Recognition of a PIN domain-containing protein by a helical minibinder

A surface that mixes nonpolar and charged groups poses a chemical problem: a partner must cover the first without stripping water from the second and leaving them unpaired. The site on this PIN domain-containing protein from Rhodobacterales was such a surface, mostly helical, with leucines and alanines lying among acidic residues and arginines.

The target sequence was: MTERVLLDACVLYPTLLRALLLSCARASLFTPLWSPRILAEWSHAAARSGPDEAALVAGEIAILRTAFPDAEITPPNTLTDTLSLPDADDRHVLAAALHGKADALLTANLKDFPTRTLTRHGLLRYEPDSFLCHLRAAPGTDALLLPQVQRAADVLGVTPRSVLKRARLPRLGKALFPG

The starting binder, 94 residues long, was: SNLKKLKKLRKRIKKAKKKYAKKFAGEVEEEFKENGPEFVAEASQIPASEKNPDSLEKQFEEVAEKLEKGEYTVENLVKLIILAVIVLKLIKIV

Structure prediction before any mutation:
């Protein structure tokens, strides 16, 4: 049984982070979960930047739904209404995790999801850097990550370790490119 | 430097889309709306080795030359949009 991880919208926004996470999910290193509202938040953020950004995200969502047909969780509003978080507008994320029987919630917005609250609900909290490092315990994970990081580095004209630092993945960068 | 090249290319692509918008209006735009966004997303998964700024610039210049010659086809609209999406995806890589 793989770990079931609810993906907050913010971890879907950056191209490299999303690609790394989804490569691991395709390899069954974890089971991704999201909700229609999480995908809508991503789509709305892209649309505010313009029509090309909206088109990009619309296509990415279609690809996600095809690749992971069982990942999309719709929690009932009654569950959402019972929850308490620092920002009430984040309750839908926690509700999706609980309704989907997630083992963990992955987010970059740590202040919005206090560990104490998640632990009360039986949920681990991951942030992207430590989560990707955690997945490296499985053999073959580095072979999934390294080519993508190298391609991003080549495109940007910087080192792979620098790309990961810019992506806010410094621990992963040290692990993959020790020096 | 590569990011700067990508941002310049994005501006050039936006200008071309604006310049030829009326030429694509109607049948070409209707055909694109049917399946174009999904096709663009799928095509934008092309390996990064073919996505460097200089290669993308050459591809844009080839499409732009066809547009200057009056080739206002669904194929050329699709190519222009794919370039826009790829360049944007690379600008937002981190």
């Amino acid at each position: 049984m793989t770990e079931r991880v609810l993906l907050d919208a913010c971890v879907l926004y950056p191209t490299l982070l999303r690609a790394l996470l989804l490569s691991c999910a395709r390899a069954s290193l974890f089971t991704p979960l999201w909700s229609p509202r999480i995908l809508a938040e991503w789509s709305h953020a892209a649309a505010r930047s313009g029509p090309d950004e909206a088109a990009l995200v619309a296509g990415e969502i279609a690809i996600l739904r095809t690749a992971f047909p069982d990942a999309e969780i719709t929690p009932p509003n009654t569950l959402t209404d019972t929850l308490s978080l620092p920002d009430a507008d984040d309750r839908h994320v926690l509700a999706a995790a609980l309704h989907g029987k997630a083992d963990a919630l992955l987010t970059a917005n740590l202040k919005d999801f206090p560990t104490r609250t998640l632990t009360r609900h039986g949920l681990l909290r991951y942030e992207p850097d430590s989560f990707l490092c955690h997945l490296r315990a499985a053999p073959g994970t580095d072979a999934l990550l390294l080519p993508q990081v190298q391609r991003a580095a080549d495109v940007l004209g910087v080192t792979p370790r620098s790309v990961l630092k810019r992506a806010r993945l410094p621990r992963l960068g040290k692990a993959l490119f020790p020096g | 430097s590569n990011l700067k090249k990508l941002k310049k290319l994005r501006k050039r692509i936006k200008k071309a889309k604006k310049k030829y918008a009326k030429k694509f209006a109607g049948e070409v735009e209707e055909e694109f709306k049917e399946n174009g966004p999904e096709f663009v997303a799928e095509a934008s998964q092309i390996p990064a080795s073919e996505k460097n700024p200089d290669s993308l610039e050459k591809q844009f210049e080839e499409v732009a030359e066809k547009l200057e010659k009056g080739e206002y086809t669904v194929e050329n609209l699709v190519k222009l949009i794919i370039l826009a999406v790829i360049v944007l995806k690379l600008i937002k890589i981190v």

All structures and effects described here were computed, and none was confirmed by experiment. Each design was made from the running best, initially the starting binder, and compared with it.

The first replacement, R10P, fell in the binder's first helix, where Arg10 formed a salt bridge with target Glu53. Predicted affinity was far lower, and the binder could not be placed reliably. Proline both removes the charge and tends to break helices, so either effect may have contributed.

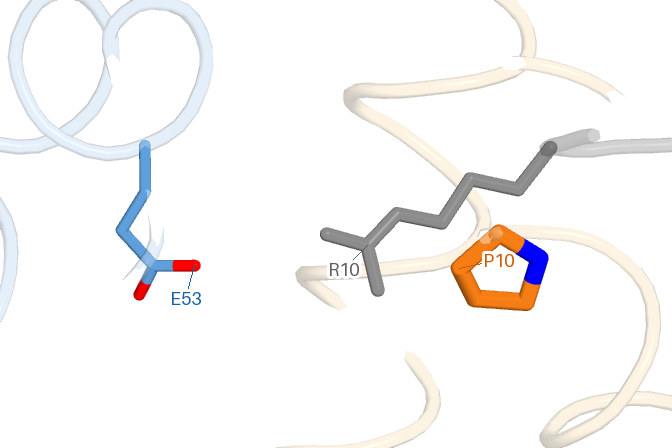
R10P is shown beside target Glu53, with the old side chain gray, the new one orange and the target blue. Dashes in these pictures mark polar contacts in a single prediction; the description keeps to bonds found in a majority of the models.

I93A shortened a side chain in the binder's tail. Ile93 lay against target Ala152 and Leu156, and its backbone was hydrogen-bonded to that of Leu16. The design had lower predicted affinity and no dependable bound structure. Alanine can make the same backbone bond, which suggested that the missing nonpolar bulk mattered.

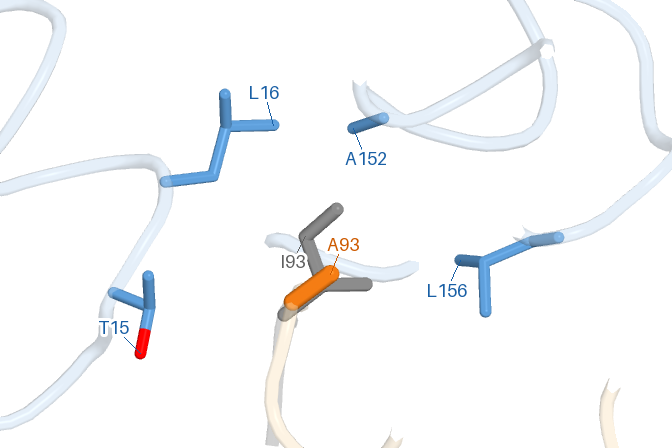
I93A is shown with target Thr15, Leu16, Ala152 and Leu156.

N2Q lengthened binder Asn2, a first-helix residue that hydrogen-bonded to the backbone of target Val155 and touched Leu156. Predicted affinity was about the same. Gln2 rested on Val155 without the hydrogen bond, and several contacts shifted elsewhere, so that bond appeared dispensable. Asn2 was retained.

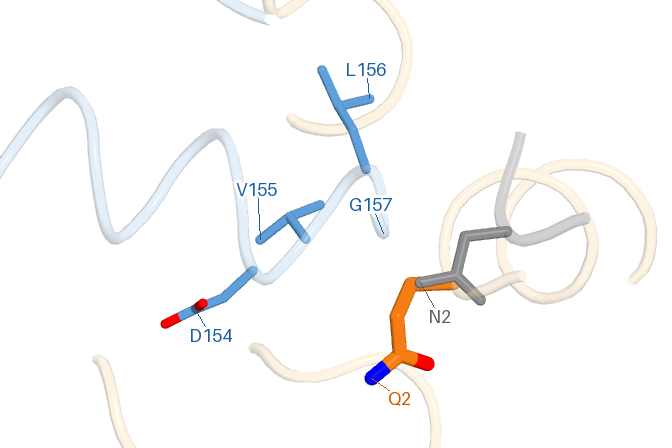
N2Q is shown with target Asp154, Val155, Leu156 and Gly157.

I93K put a positive charge where binder Ile93 met target Ala152 and Leu156. The result was far lower predicted affinity, with no trustworthy pose. These nonpolar neighbours probably offered lysine nothing in exchange for the water it would shed.

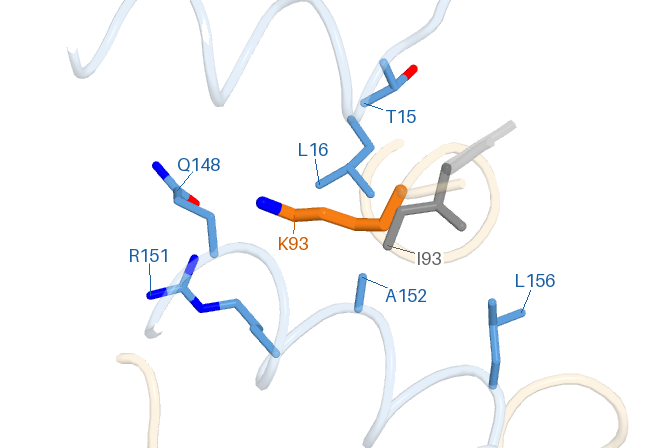
I93K is shown with target Leu16, Arg151, Ala152 and Leu156.

I93E brought a negative charge to the same contact with target Ala152 and Leu156. Predicted affinity was lower, and the binder's placement was uncertain. A carboxylate is also costly to bury, and nearby target Arg151 apparently could not make up the difference.

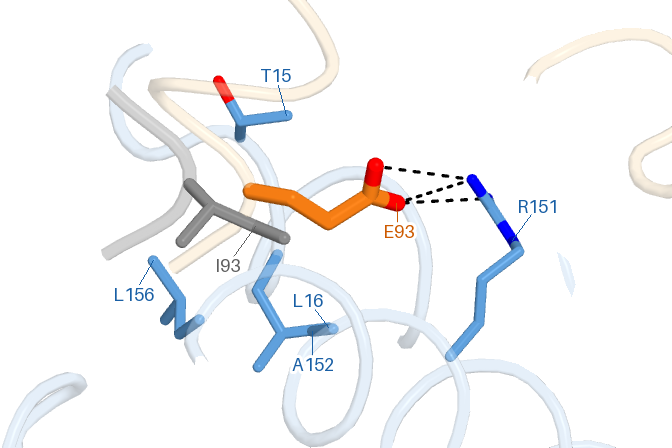
I93E is shown with target Leu16, Arg151, Ala152 and Leu156.

In the binder's second helix, P37E replaced a proline that only grazed target Gly59. This left predicted affinity essentially unchanged, and the replacement was not kept. Glu37 reached target Ala62, while binder Phe32 and Val40 gained contacts and Ala41 and Val85 lost theirs. The gains and losses may have cancelled.

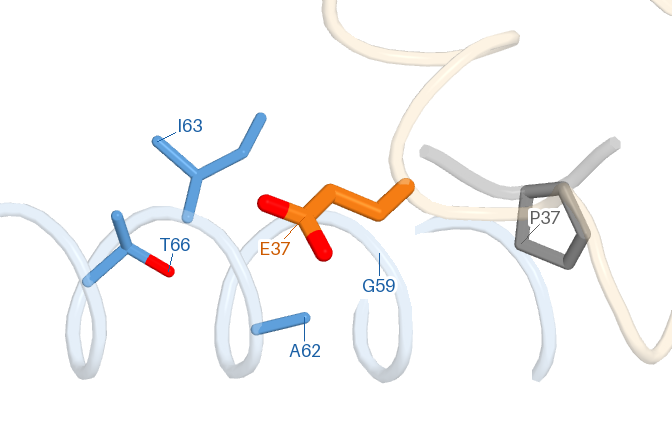
P37E is shown near target Gly59, Ala62 and Ile63, with the old binder laid onto the new pose.

I93F offered target Ala152 and Leu156 an aromatic ring in place of the binder's branched isoleucine. Predicted affinity came out lower, and no reliable complex emerged. Taken with the alanine and charged variants, this suggested that the position needed a particular size and shape as well as nonpolar character.

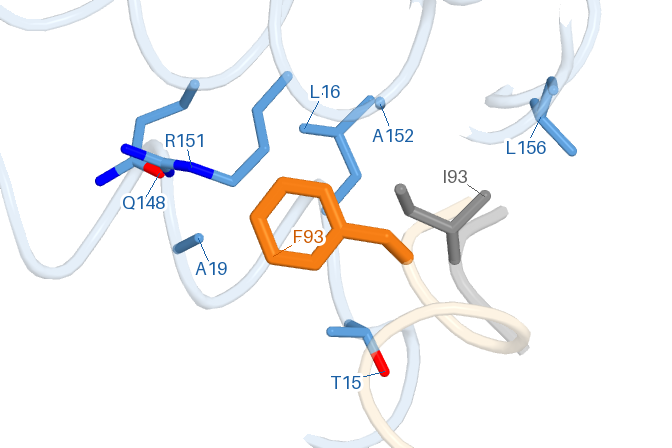
I93F is shown with target Leu16, Ala19, Ala152 and Leu156.

V85F enlarged binder Val85, which sat in the fourth helix against target Leu56. Predicted affinity was far higher, and this design became the running best. Phe85 covered target Ala55 as well as Leu56. Binder Pro37 now met target Ala62, and binder Val40 met Leu56 and Gly59, although binder Ala41 and Lys89 lost their packing against target Gly59 and Thr15, respectively. The ring probably filled space that valine could not reach and helped seat the second helix.

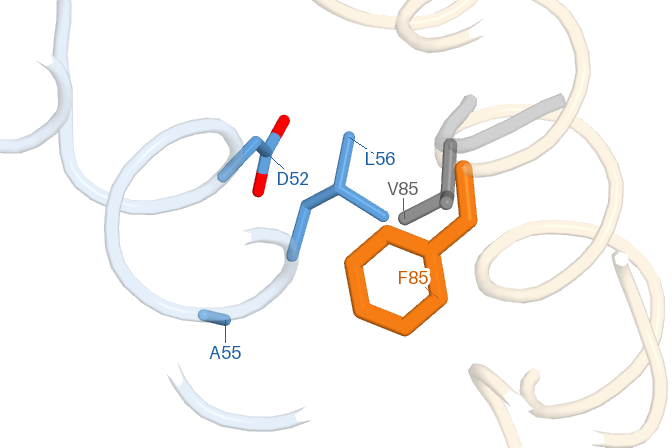
V85F is shown with target Asp52, Ala55 and Leu56.

With Phe85 in place, L88K changed a fourth-helix leucine that lay against target Asp52 and Glu53. Despite the apparent match of charges, predicted affinity was far lower, and the pose was unresolved. Leucine may have been covering the carbon portions of those acidic residues, a role poorly served by a flexible, charged side chain.

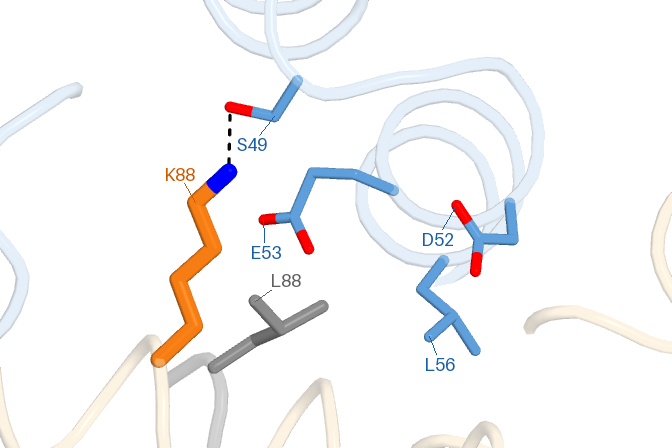
L88K is shown with target Ser49, Asp52, Glu53 and Leu56.

V94F altered the binder's terminal residue, which touched target Arg166 and Ala167. There was little change in predicted affinity, and valine stayed. Phe94 additionally reached target Leu156 and Val163, but binder Ile93 lost contact with Ala152 and Val155. The ring seemed to gain surface at its neighbour's expense.

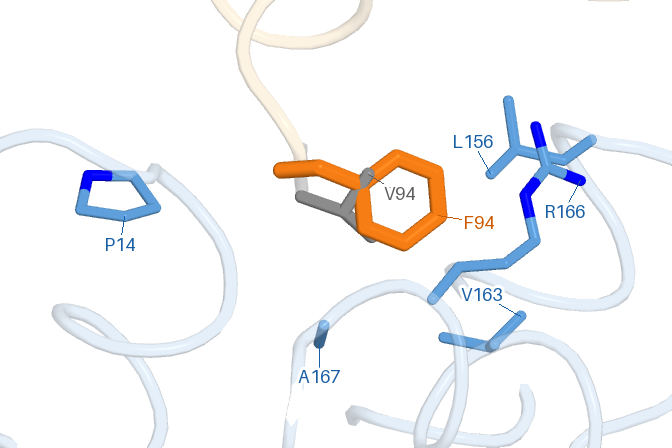
V94F is shown with target Leu156, Val163, Arg166 and Ala167.

K92R exchanged one positive residue for another at the end of the binder's fourth helix, where Lys92 made backbone hydrogen bonds to target Thr15. Predicted affinity was lower. Arg92 kept those bonds and added both packing and a hydrogen bond with target Tyr13, so the contacts did not explain the result.

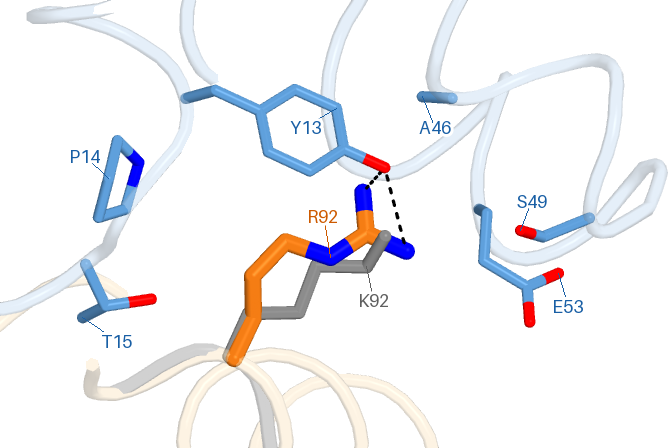
K92R is shown with target Tyr13, Pro14, Thr15 and Glu53.

F32G+F85S removed two binder rings: Phe32 of the second helix, which touched target Ala55, and Phe85, which touched Ala55 and Leu56. The pair gave far lower predicted affinity and no credible bound arrangement. Lost nonpolar cover was a likely cause, and glycine may have loosened the helix, but the two effects could not be separated.

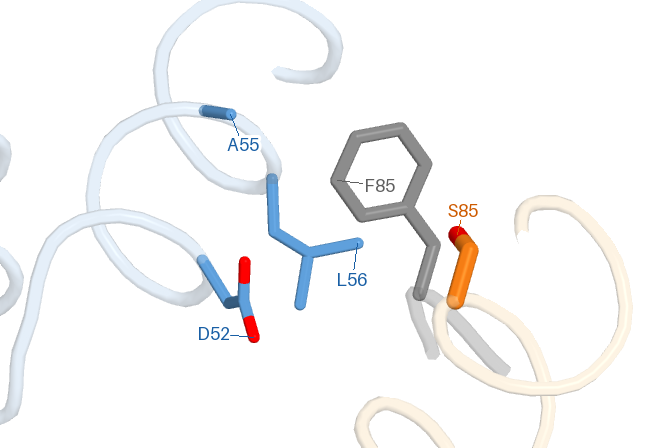
The F85S replacement is shown with target Asp52, Ala55 and Leu56.

I93K was then made in the Phe85 background, where binder Ile93 contacted target Ala152, Val155 and Leu156. Once more predicted affinity was far lower, and the binder had no well-defined position. The ring at position 85 evidently could not offset a charge in this nonpolar patch.

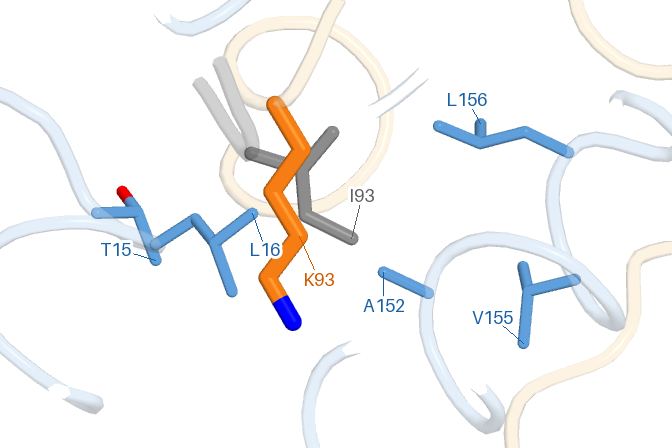
I93K is shown with target Leu16, Ala152, Val155 and Leu156.

L88I moved the branch point of the binder side chain lying on target Asp52 and Glu53. Predicted affinity was higher, and Ile88 joined Phe85 in the running best. It kept both contacts and also reached target Leu56, while binder Arg10 gained packing against target Asp52 and binder Lys89 regained it against Thr15. Unlike lysine, isoleucine preserved the nonpolar character, and its shape probably fitted more closely than leucine's.

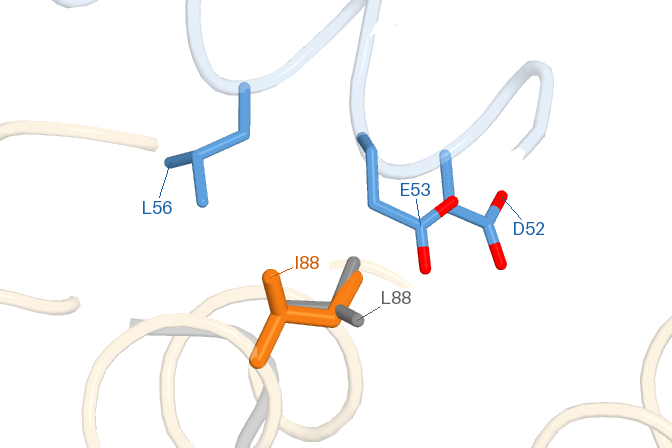
L88I is shown with target Asp52, Glu53 and Leu56.

V94F was repeated on this running best, in which binder Val94 still lay against target Arg166 and Ala167. Predicted affinity again held about level, and the ring was not adopted. Phe94 added target Leu156 and Val163 as binder Ile93 lost Val155, suggesting a similar trade within the tail.

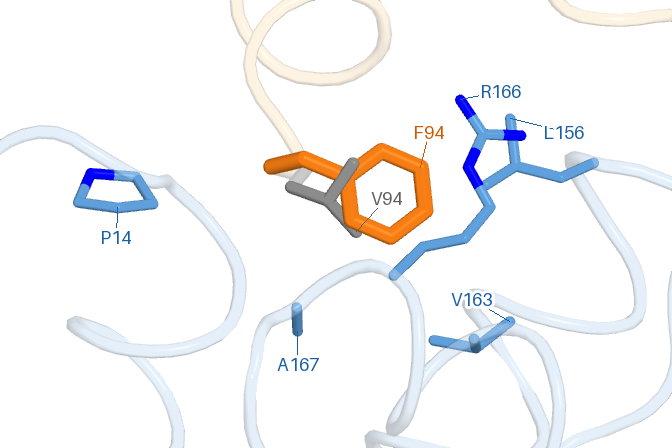
V94F is shown with target Pro14, Leu156, Val163, Arg166 and Ala167.

F32Y added a hydroxyl to the binder ring resting on target Ala55. It made no appreciable difference to predicted affinity and was not carried forward. Tyr32 kept the same contact, its hydroxyl apparently finding neither a partner nor an obstacle.

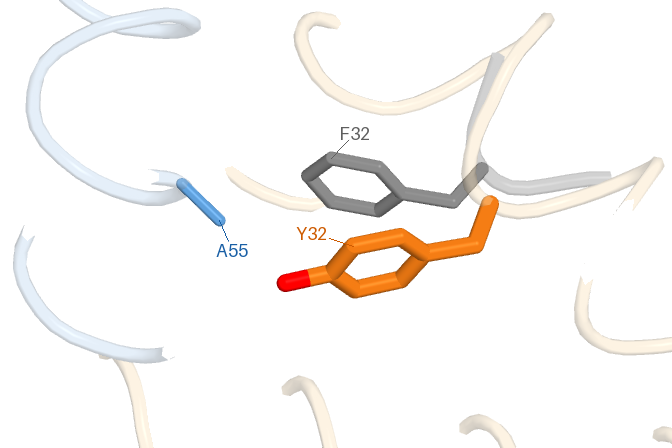
F32Y is shown with target Ala55.

V40K+K51L changed binder Val40, set in the second helix against target Leu56, Gly59, Glu60 and Ile63, and binder Lys51, a loop residue that just brushed Val155. Predicted affinity was lower. Lys40 held no steady contact, even with Glu60, and Leu51 only skimmed target Arg151 and Val155. Packing was also lost between binder Phe32 and target Ala55, and between binder Lys89 and target Thr15. Removing the well-seated valine seemed the likelier cause, though neither replacement was made alone.

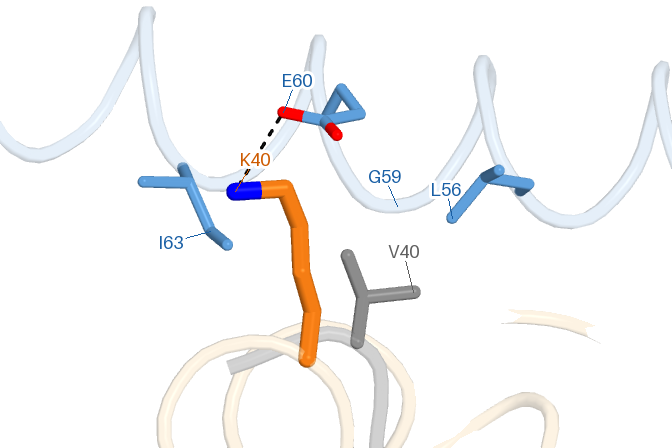
The V40K replacement is shown with target Leu56, Gly59, Glu60 and Ile63.

F32M+G36V altered adjacent turns of the binder's second helix, where Phe32 touched target Ala55 and Gly36 had no lasting contact. The combination had higher predicted affinity and became the running best. Met32 made no persistent target contact, and Val36 only lightly touched Ala55 and Gly59, so the contacts explained little. Packing within the binder may have improved, but neither replacement could be credited separately.

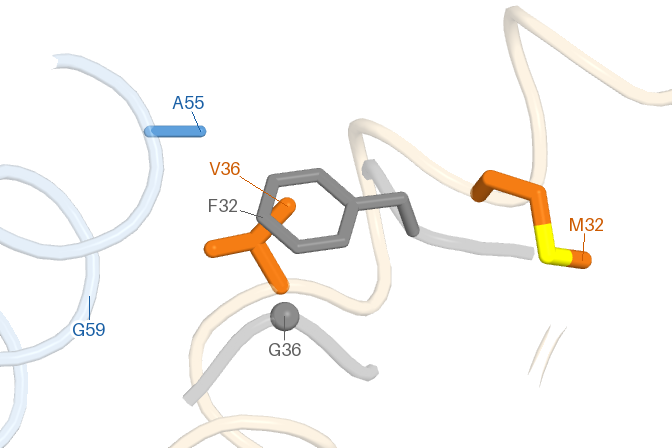
F32M+G36V is shown with target Ala55 and Gly59.

The best design overall carried F32M+G36V+F85 and Ile88, that is, F32M+G36V+V85F+L88I relative to the start. Its interface was confidently modelled and its predicted affinity was far higher than that of the starting binder. Its sequence was: SNLKKLKKLRKRIKKAKKKYAKKFAGEVEEEMKENVPEFVAEASQIPASEKNPDSLEKQFEEVAEKLEKGEYTVENLVKLIILAFIVIKLIKIV

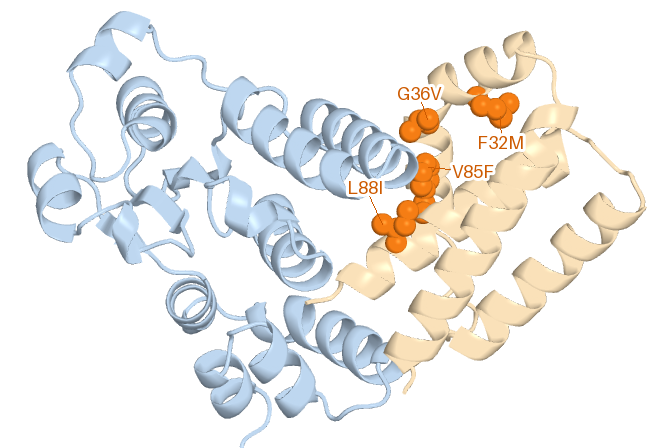
The whole final complex is shown with the target pale blue, the binder pale orange and the side chains that differ from the start as orange spheres.

The predictions favored a binder that covered two nonpolar patches with well-fitted side chains. Around target Ala55 and Leu56, they favored an aromatic ring at binder position 85, isoleucine at 88 and probably valine at 40, with Met32 and Val36 supported only as a pair. At target Ala152, Val155 and Leu156, they favored isoleucine at binder position 93 over every smaller, aromatic or charged alternative tried. Polar contacts framed these patches: binder Arg10, Lys17 and Lys89 formed salt bridges along target Asp52, Glu53 and Glu60, and the backbone of binder Lys92 and Ile93 hydrogen-bonded to target Thr15 and Leu16.

The predictions disfavored lysine at the nonpolar contacts, even beside acidic target residues, as well as proline at binder position 10 and arginine at 92. Glutamine at 2, tyrosine at 32, glutamate at 37 and phenylalanine at 94 were tolerated without benefit. Added contacts alone did not ensure higher predicted affinity, and the largest gain came from extending nonpolar cover over target Ala55 and Leu56.